The target was a phage gp6-like head-tail connector protein from Sporolactobacillus.

Target sequence: MPLTVDTLKSQLRIDSTDDDAFISELLAEAQDYIIHSVDSTQDISVYETHLMFDRACALLVGHWYFNRQQSYTASRMLPLDIPFGVTEIISMLRGIMIITPDPTTTSTGGGF

Starting binder sequence: SEESEEALELLDILREESKDAKVNPGEVIFAISIFKDDFSDETREEVEEIEENISSEESAYEIFDKLYQLYKNQ

The predicted pose of the binder on its target:
């Protein structure tokens, strides 16, 4: 089941609707960040089949939401800081999806 | 299952990365809430106990190590 604003609100323990639009924007930014870090040519529906994708997005949203007072003052949170572990999760997603060709050559012999 | 392997690997990553990172206690609590749904109903009670009893003296590593061991052994 794909990650939703309601799920994120439950995990953040938010009862009001005041931040719904902000959380929705953070979720979209998190999904976009992970997809473009792994493989922008694949549809989000493929990413949504992997637990690691949903958890990485949740960690990003929570990190940006929790630190919203430090990293921004008048605008949406800038992607200046990545929470612990997300870089490693991106690396593992690249391996799980088997979608990254050898970036150094066009040779297929070393791509495994 | 494939999701079980992913969840265990995620907990291991968070455990190992928390050794070198200064992790805000609120972010640790949030991470527990994210992973709580990955545990069996029986084990989830132990996760909730960890969540409720977090102290400022526990490191993020110690907390994620507890979660990792619980998940591995369920």
């Amino acid at each position: 089941m794909p990650l939703t604003v309601d799920t994120l609100k439950s995990q953040l323990r938010i009862d009001s609707t005041d931040d719904d639009a902000f959380i929705s924007e953070l979720l979209a930014e998190a999904q976009d960040y992970i997809i473009h870090s792994v493989d922008s040519t694949q549809d989000i529906s493929v990413y949504e089949t992997h637990l690691m994708f949903d958890r990485a997005c949740a960690l990003l949203v929570g990190h940006w939401y929790f630190n919203r007072q430090q990293s921004y003052t008048a605008s949406r949170m800038l992607p200046l800081d990545i929470p612990f572990g997300v870089t490693e999760i991106i690396s593992m997603l690249r391996g799980i999806m088997i979608i990254t060709p050898d970036p150094t050559t066009t040779s297929t012999g070393g791509g495994f | 299952s494939e999701e079980s392997e992913e969840a265990l690997e995620l907990l291991d990553i968070l455990r190992e990365e928390s050794k070198d990172a200064k992790v805000n206690p609120g972010e640790v609590i949030f991470a527990i809430s994210i992973f709580k749904d990955d545990f069996s109903d029986e084990t989830r009670e132990e996760v909730e106990e960890i969540e409720e009893n977090i102290s400022s003296e526990e490191s993020a590593y110690e907390i994620f190590d507890k979660l990792y061991q619980l998940y591995k052994n369920q």

All structures and binding outcomes described here were computed, and none was measured in an experiment.

The first design combined p.Glu3Lys and p.Leu14Ile in the binder's first helix, and predicted binding was essentially unchanged. Glu3 had only grazed target Leu51, and lysine found no steady partner. Isoleucine rested against target Phe84 as leucine had, consistent with an exchange between similar hydrophobic side chains. The starting sequence remained the template, the best design so far and the basis for further mutation.

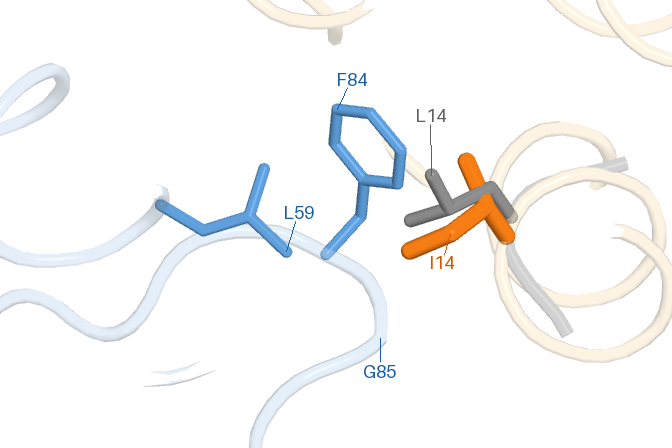
Binder p.Leu14Ile beside target Leu59, Phe84 and Gly85, with the old side chain in gray, the new one in orange and target residues in blue. Here and below, any dashes link polar atoms that lie close in one sampled model; some don't hold up in repeat predictions, and the text doesn't count them.

In the binder's second helix, p.Phe30Leu reduced predicted binding. The aromatic ring had lain against target Gln11, Leu12, Ala58 and Gly62. Leucine no longer reached Ala58, and binder Glu27 lost contact with target Phe66. The smaller side chain probably filled this surface less completely, and Phe30 was retained.

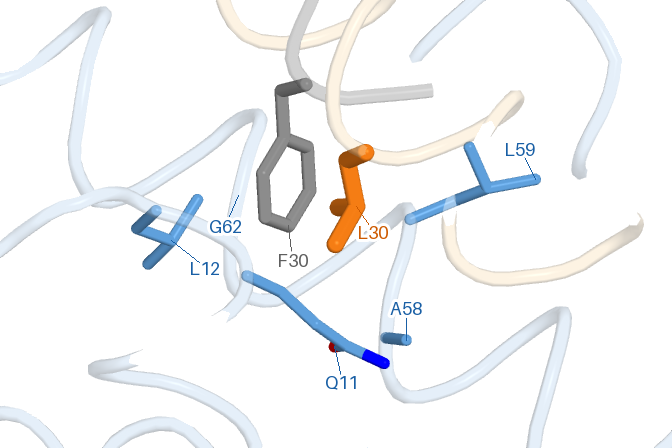
Binder p.Phe30Leu among target Gln11, Leu12, Ala58, Leu59 and Gly62.

The binder loop mutation p.Val23Asp left predicted binding about the same. Valine had touched target Phe84, whereas aspartate made no lasting contact, suggesting that this particular hydrophobic contact contributed little. The template was kept.

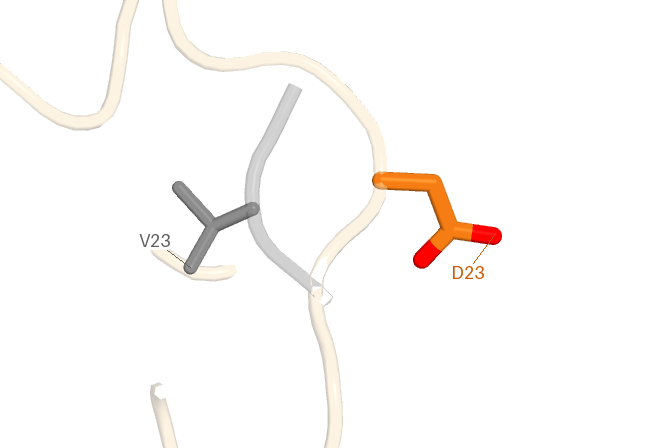
Binder p.Val23Asp, with the old binder laid onto the new pose and no target residue near enough to draw.

Together, p.Glu9Phe in the first helix and p.Ile34Ser in the second produced a large predicted loss. Binder Glu9 had lain against target Met52 and Met92, and binder Ile34 against target Arg55, Ala58 and Leu59. The mutant could not be placed reliably on the target. Removing the hydrophobic bulk of Ile34 was a plausible cause, but the mutations were not tested separately, and both were dropped.

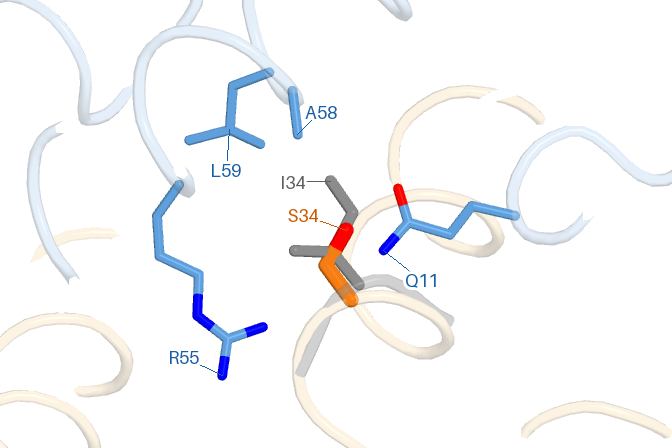
Binder p.Ile34Ser with target Gln11, Arg55, Ala58 and Leu59.

The calculation disfavored p.Ile13Thr in the first helix. Isoleucine had spanned target Gly85, Glu88 and Met92, while the smaller, more polar threonine reached only Glu88. Binder Leu10 also lost contact with target Leu51 and Met52, and binder Glu6 lost its hydrogen bond to the Met52 backbone. Ile13 appeared to help seat this part of the helix and was kept.

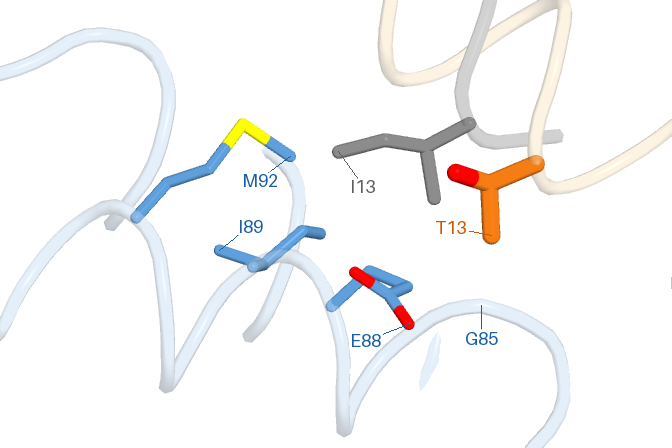
Binder p.Ile13Thr near target Gly85, Glu88, Ile89 and Met92.

Predicted binding was reduced by p.Ile34Thr. Threonine touched target Gln11 and formed a hydrogen bond from its backbone to target Arg55, but gave up isoleucine's packing against target Arg55, Ala58 and Leu59. The polar contact apparently could not compensate for the lost nonpolar surface, so the template stood.

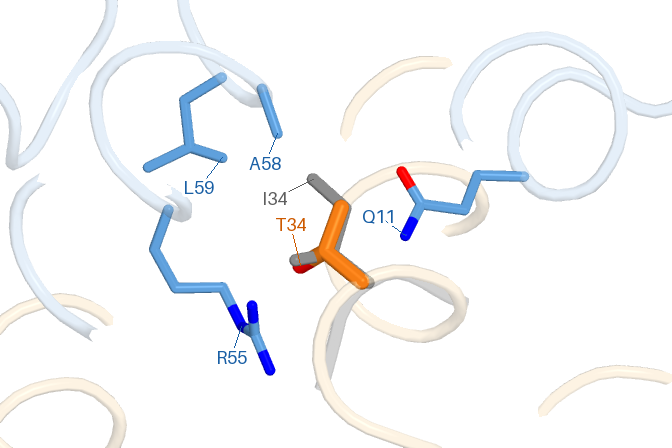
Binder p.Ile34Thr with target Gln11, Arg55, Ala58 and Leu59.

At the neighboring binder position, p.Phe35Arg caused a large predicted loss. Phenylalanine had rested against target Arg55, whose positively charged side chain can pair well with an aromatic ring. A second arginine may have introduced repulsion, although the modelled complex was too uncertain to show this. The mutation was discarded.

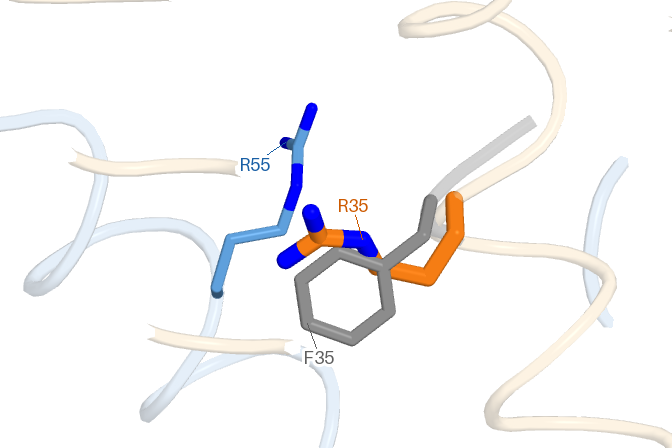
Binder p.Phe35Arg and target Arg55.

The second-helix mutation p.Ser33Met was disfavored by the calculation. Serine and methionine both contacted target Gln11, so the contacts offered no clear explanation. Ser33 stayed in the template.

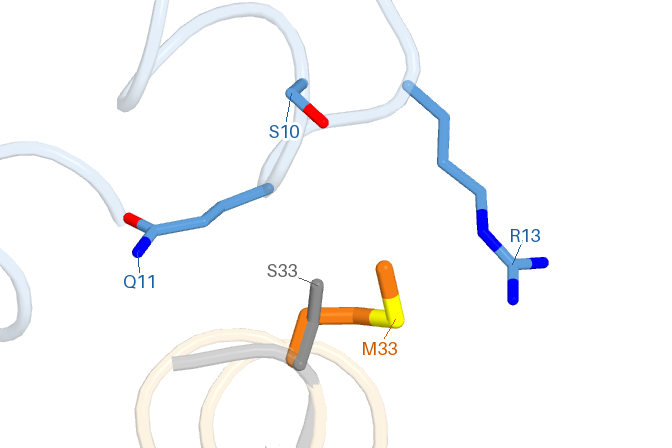
Binder p.Ser33Met beside target Ser10, Gln11 and Arg13.

With p.Ala7Glu and p.Glu17Tyr, both in the first helix, predicted binding was effectively unchanged. Binder Glu7 lay against target Leu51, which alanine had only brushed, and formed a salt bridge with target Arg55. Binder Tyr17 kept the contacts with target Phe84 and Gly85, hydrogen-bonded to the backbone of target Ile82, and removed a negative charge near target Glu88. However, binder Glu6 lost its interactions with target Leu51 and its hydrogen bond to the target Met52 backbone. Gains and losses may have cancelled, and neither mutation was carried forward.

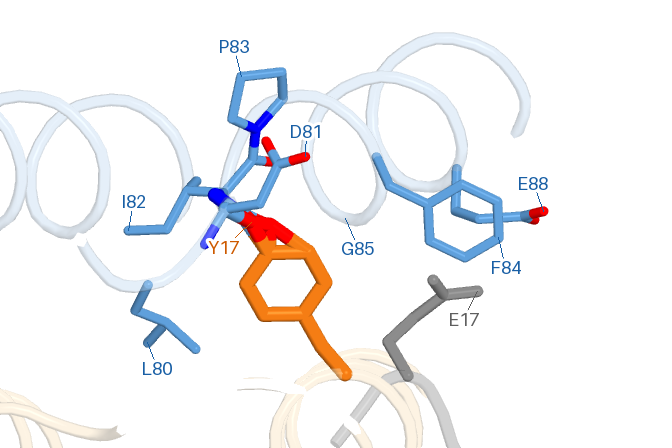
Binder p.Glu17Tyr with target residues including Ile82, Phe84, Gly85 and Glu88.

Introducing p.Ile34Lys greatly reduced predicted binding. No dependable arrangement of the complex emerged, but in isoleucine's place lysine would have put a positive charge beside target Arg55 and the nonpolar Ala58 and Leu59. That mismatch was a likely cause, and the template was retained.

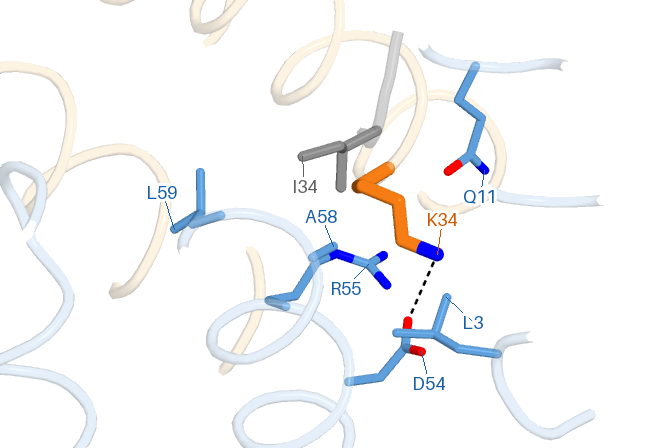
Binder p.Ile34Lys with target Leu3, Gln11, Asp54, Arg55, Ala58 and Leu59.

The calculation was largely indifferent to p.Glu6Gln in the first helix. Glutamine preserved the hydrogen bonds to the backbone of target Leu51 and Met52, added one to target His50, and exchanged packing against Leu51 for target Ile96. A negative charge thus seemed unnecessary here, but the mutation was not adopted.

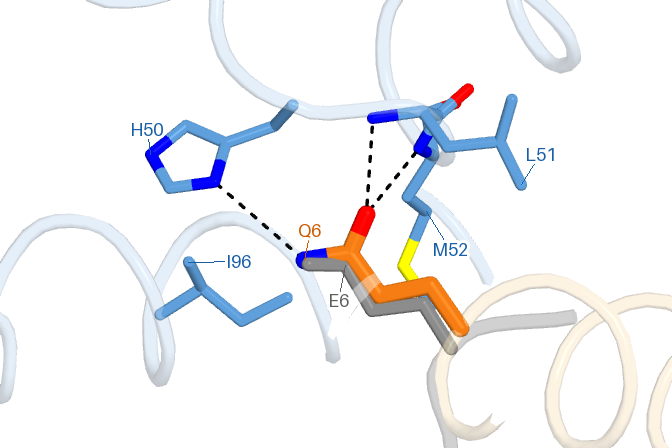
Binder p.Glu6Gln near target His50, Leu51, Met52 and Ile96.

Early in the second helix, p.Gly26Gln gave a predicted gain. Glycine, lacking a side chain, had scarcely reached target Phe66, whereas glutamine lay against it. The added contact probably helped, as might glutamine's greater tendency to form helices. This design became the template.

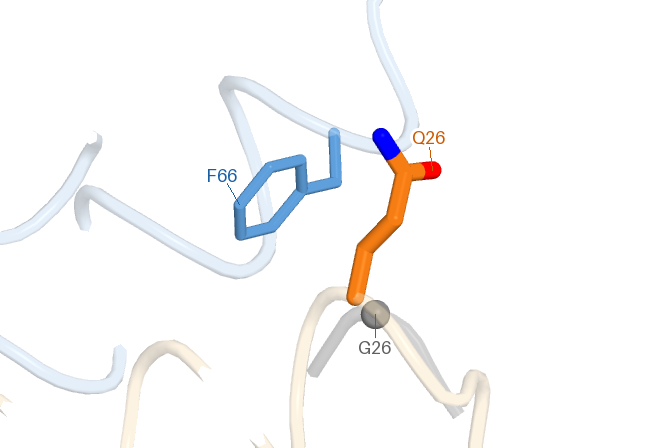
Binder p.Gly26Gln and target Phe66.

On this template, the second-helix pair p.Ile34Trp and p.Asp38Ile was strongly disfavored. Tryptophan extended to target Leu3, Thr7 and Leu8 but lost target Leu59, and isoleucine could not preserve the salt bridge from binder Asp38 to target Arg55. Binder Ser33 and Phe35 also lost their packing against target Gln11 and Arg55, respectively. Crowding by the large ring, the missing charge, or both could have been responsible. Neither mutation was kept.

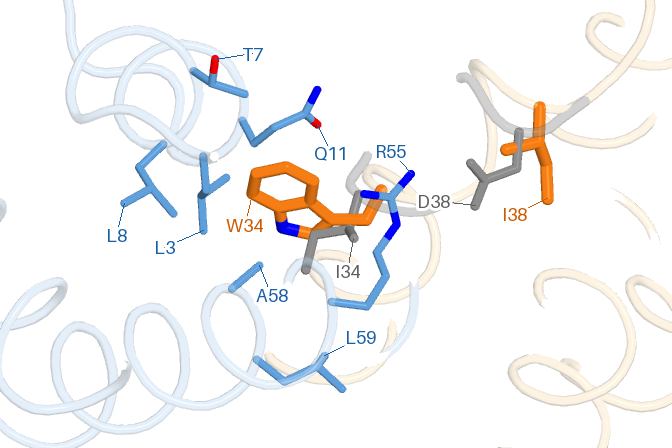
Binder p.Ile34Trp and p.Asp38Ile with target Leu3, Thr7, Leu8, Gln11, Arg55, Ala58 and Leu59.

The design carrying p.Phe35Met showed a predicted loss. Methionine made only glancing contact with target Arg55, and binder Glu6 lost its hydrogen bonds to the backbone of target Leu51 and Met52. Taken with the arginine variant, this suggested that the flat aromatic ring mattered beyond hydrophobicity alone. Phe35 was retained.

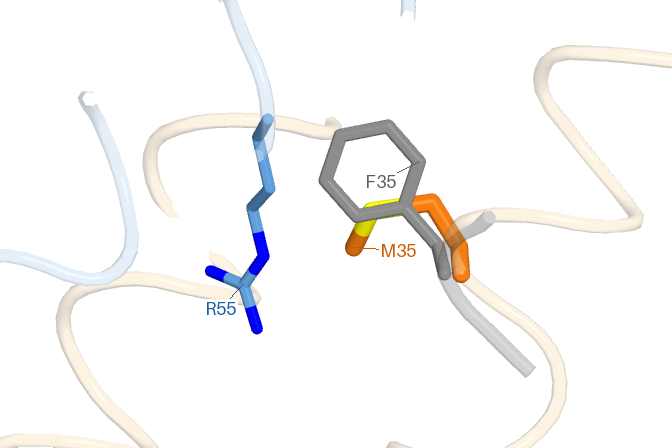
Binder p.Phe35Met and target Arg55.

In the first helix, p.Leu14Asn sharply reduced predicted binding. Asparagine still touched target Phe84, but binder Leu10 lost contact with target Leu51, and binder Glu6 lost its hydrogen bond to the target Met52 backbone. Since isoleucine had been tolerated here, the likely cost was placing a polar amide in hydrophobic surroundings. The template kept Leu14.

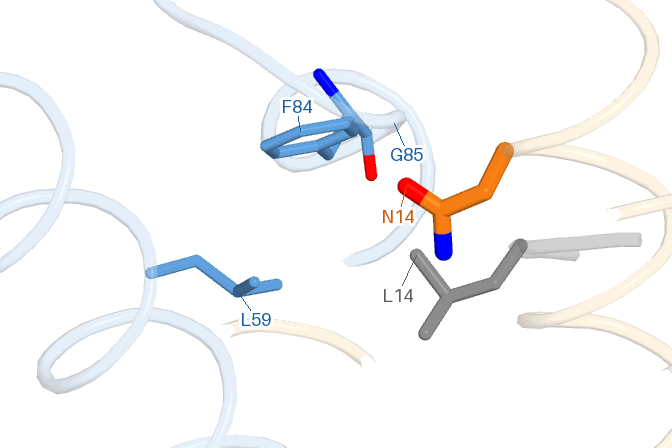
Binder p.Leu14Asn beside target Leu59, Phe84 and Gly85.

Shortening a second-helix side chain with p.Glu27Asp improved predicted binding. Glutamate had hydrogen-bonded to target His63 and Asn67 and touched target Phe66. Aspartate kept the His63 bond and lay against target Pro83 and Phe84 instead. Binder Val28 now also met Phe84, while binder Ser33 and Asp37 gained hydrogen bonds to target Gln11, the former to its backbone. The shorter acid may have let the helix settle more favorably, even though binder Phe30 and Ser33 lost packing against Gln11, and Phe30 against target Ala58. The mutation joined Gln26 in the template.

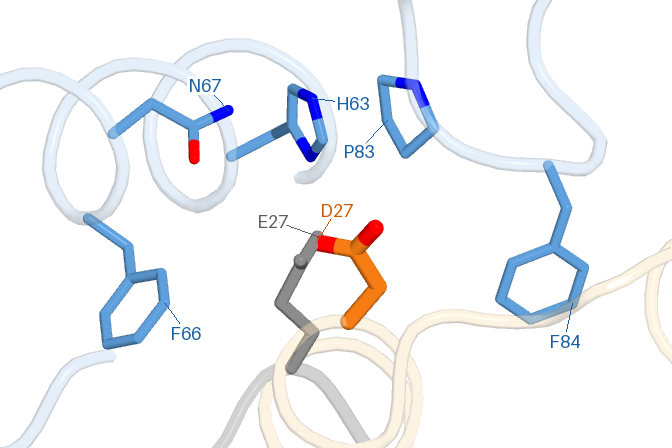
Binder p.Glu27Asp among target His63, Phe66, Asn67, Pro83 and Phe84.

The combination of p.Glu9Gln and p.Ile34Val was favored by the calculation. Binder Gln9 touched target Met52 as glutamate had. Valine kept isoleucine's contacts with target Gln11 and Ala58 but not Leu59, and binder Phe30 and Ser33 regained their packing against Gln11. A slightly smaller, still nonpolar side chain may have made room for its neighbors, although the gain could not be assigned to either mutation alone. Both were kept.

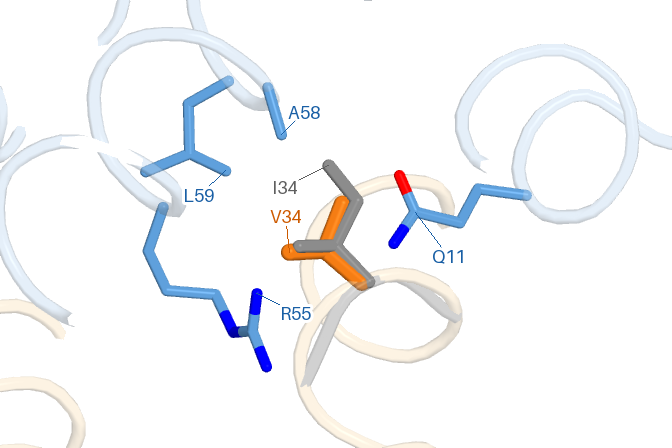
Binder p.Ile34Val with target Gln11, Arg55, Ala58 and Leu59.

This design, carrying p.Glu9Gln, p.Gly26Gln, p.Glu27Asp and p.Ile34Val, was the best overall. Its predicted binding was greatly improved over the start, and its interface was modelled with confidence.

Final binder sequence: SEESEEALQLLDILREESKDAKVNPQDVIFAISVFKDDFSDETREEVEEIEENISSEESAYEIFDKLYQLYKNQ

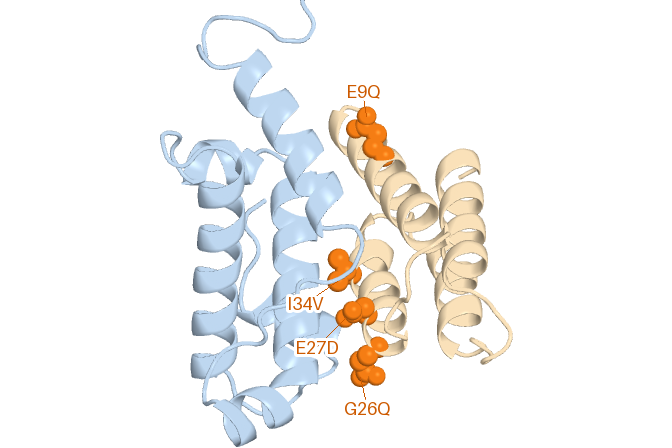
The whole final complex, with the target in pale blue, the binder in pale orange and side chains that differ from the start as orange spheres.

Against this target, the predictions favored a hydrophobic face built mainly from two binder helices. On the first, Leu10 covered the surface around target Leu51, Met52 and Ile89, with binder Ile13 alongside, and either leucine or isoleucine at position 14 met target Phe84. On the second, phenylalanine was preferred at position 30, against target Leu12 and Gly62, and at 35, against target Arg55. Binder position 34, facing target Ala58, fared best with a modest nonpolar side chain, valine or isoleucine.

Around that face, the predictions favored binder Gln26 against target Phe66, the short Asp27 bonded to target His63, and serine over methionine at position 33. Salt bridges from binder Asp38 to target Arg55 and from binder Glu51 to target Arg13 persisted, though neither was tested alone. The calculation tolerated glutamine at binder position 6 and aspartate at 23. It argued against small polar residues at 13, 14 or 34, positive charge at 34 or 35, and a bulky ring at 34 combined with loss of the acid at 38.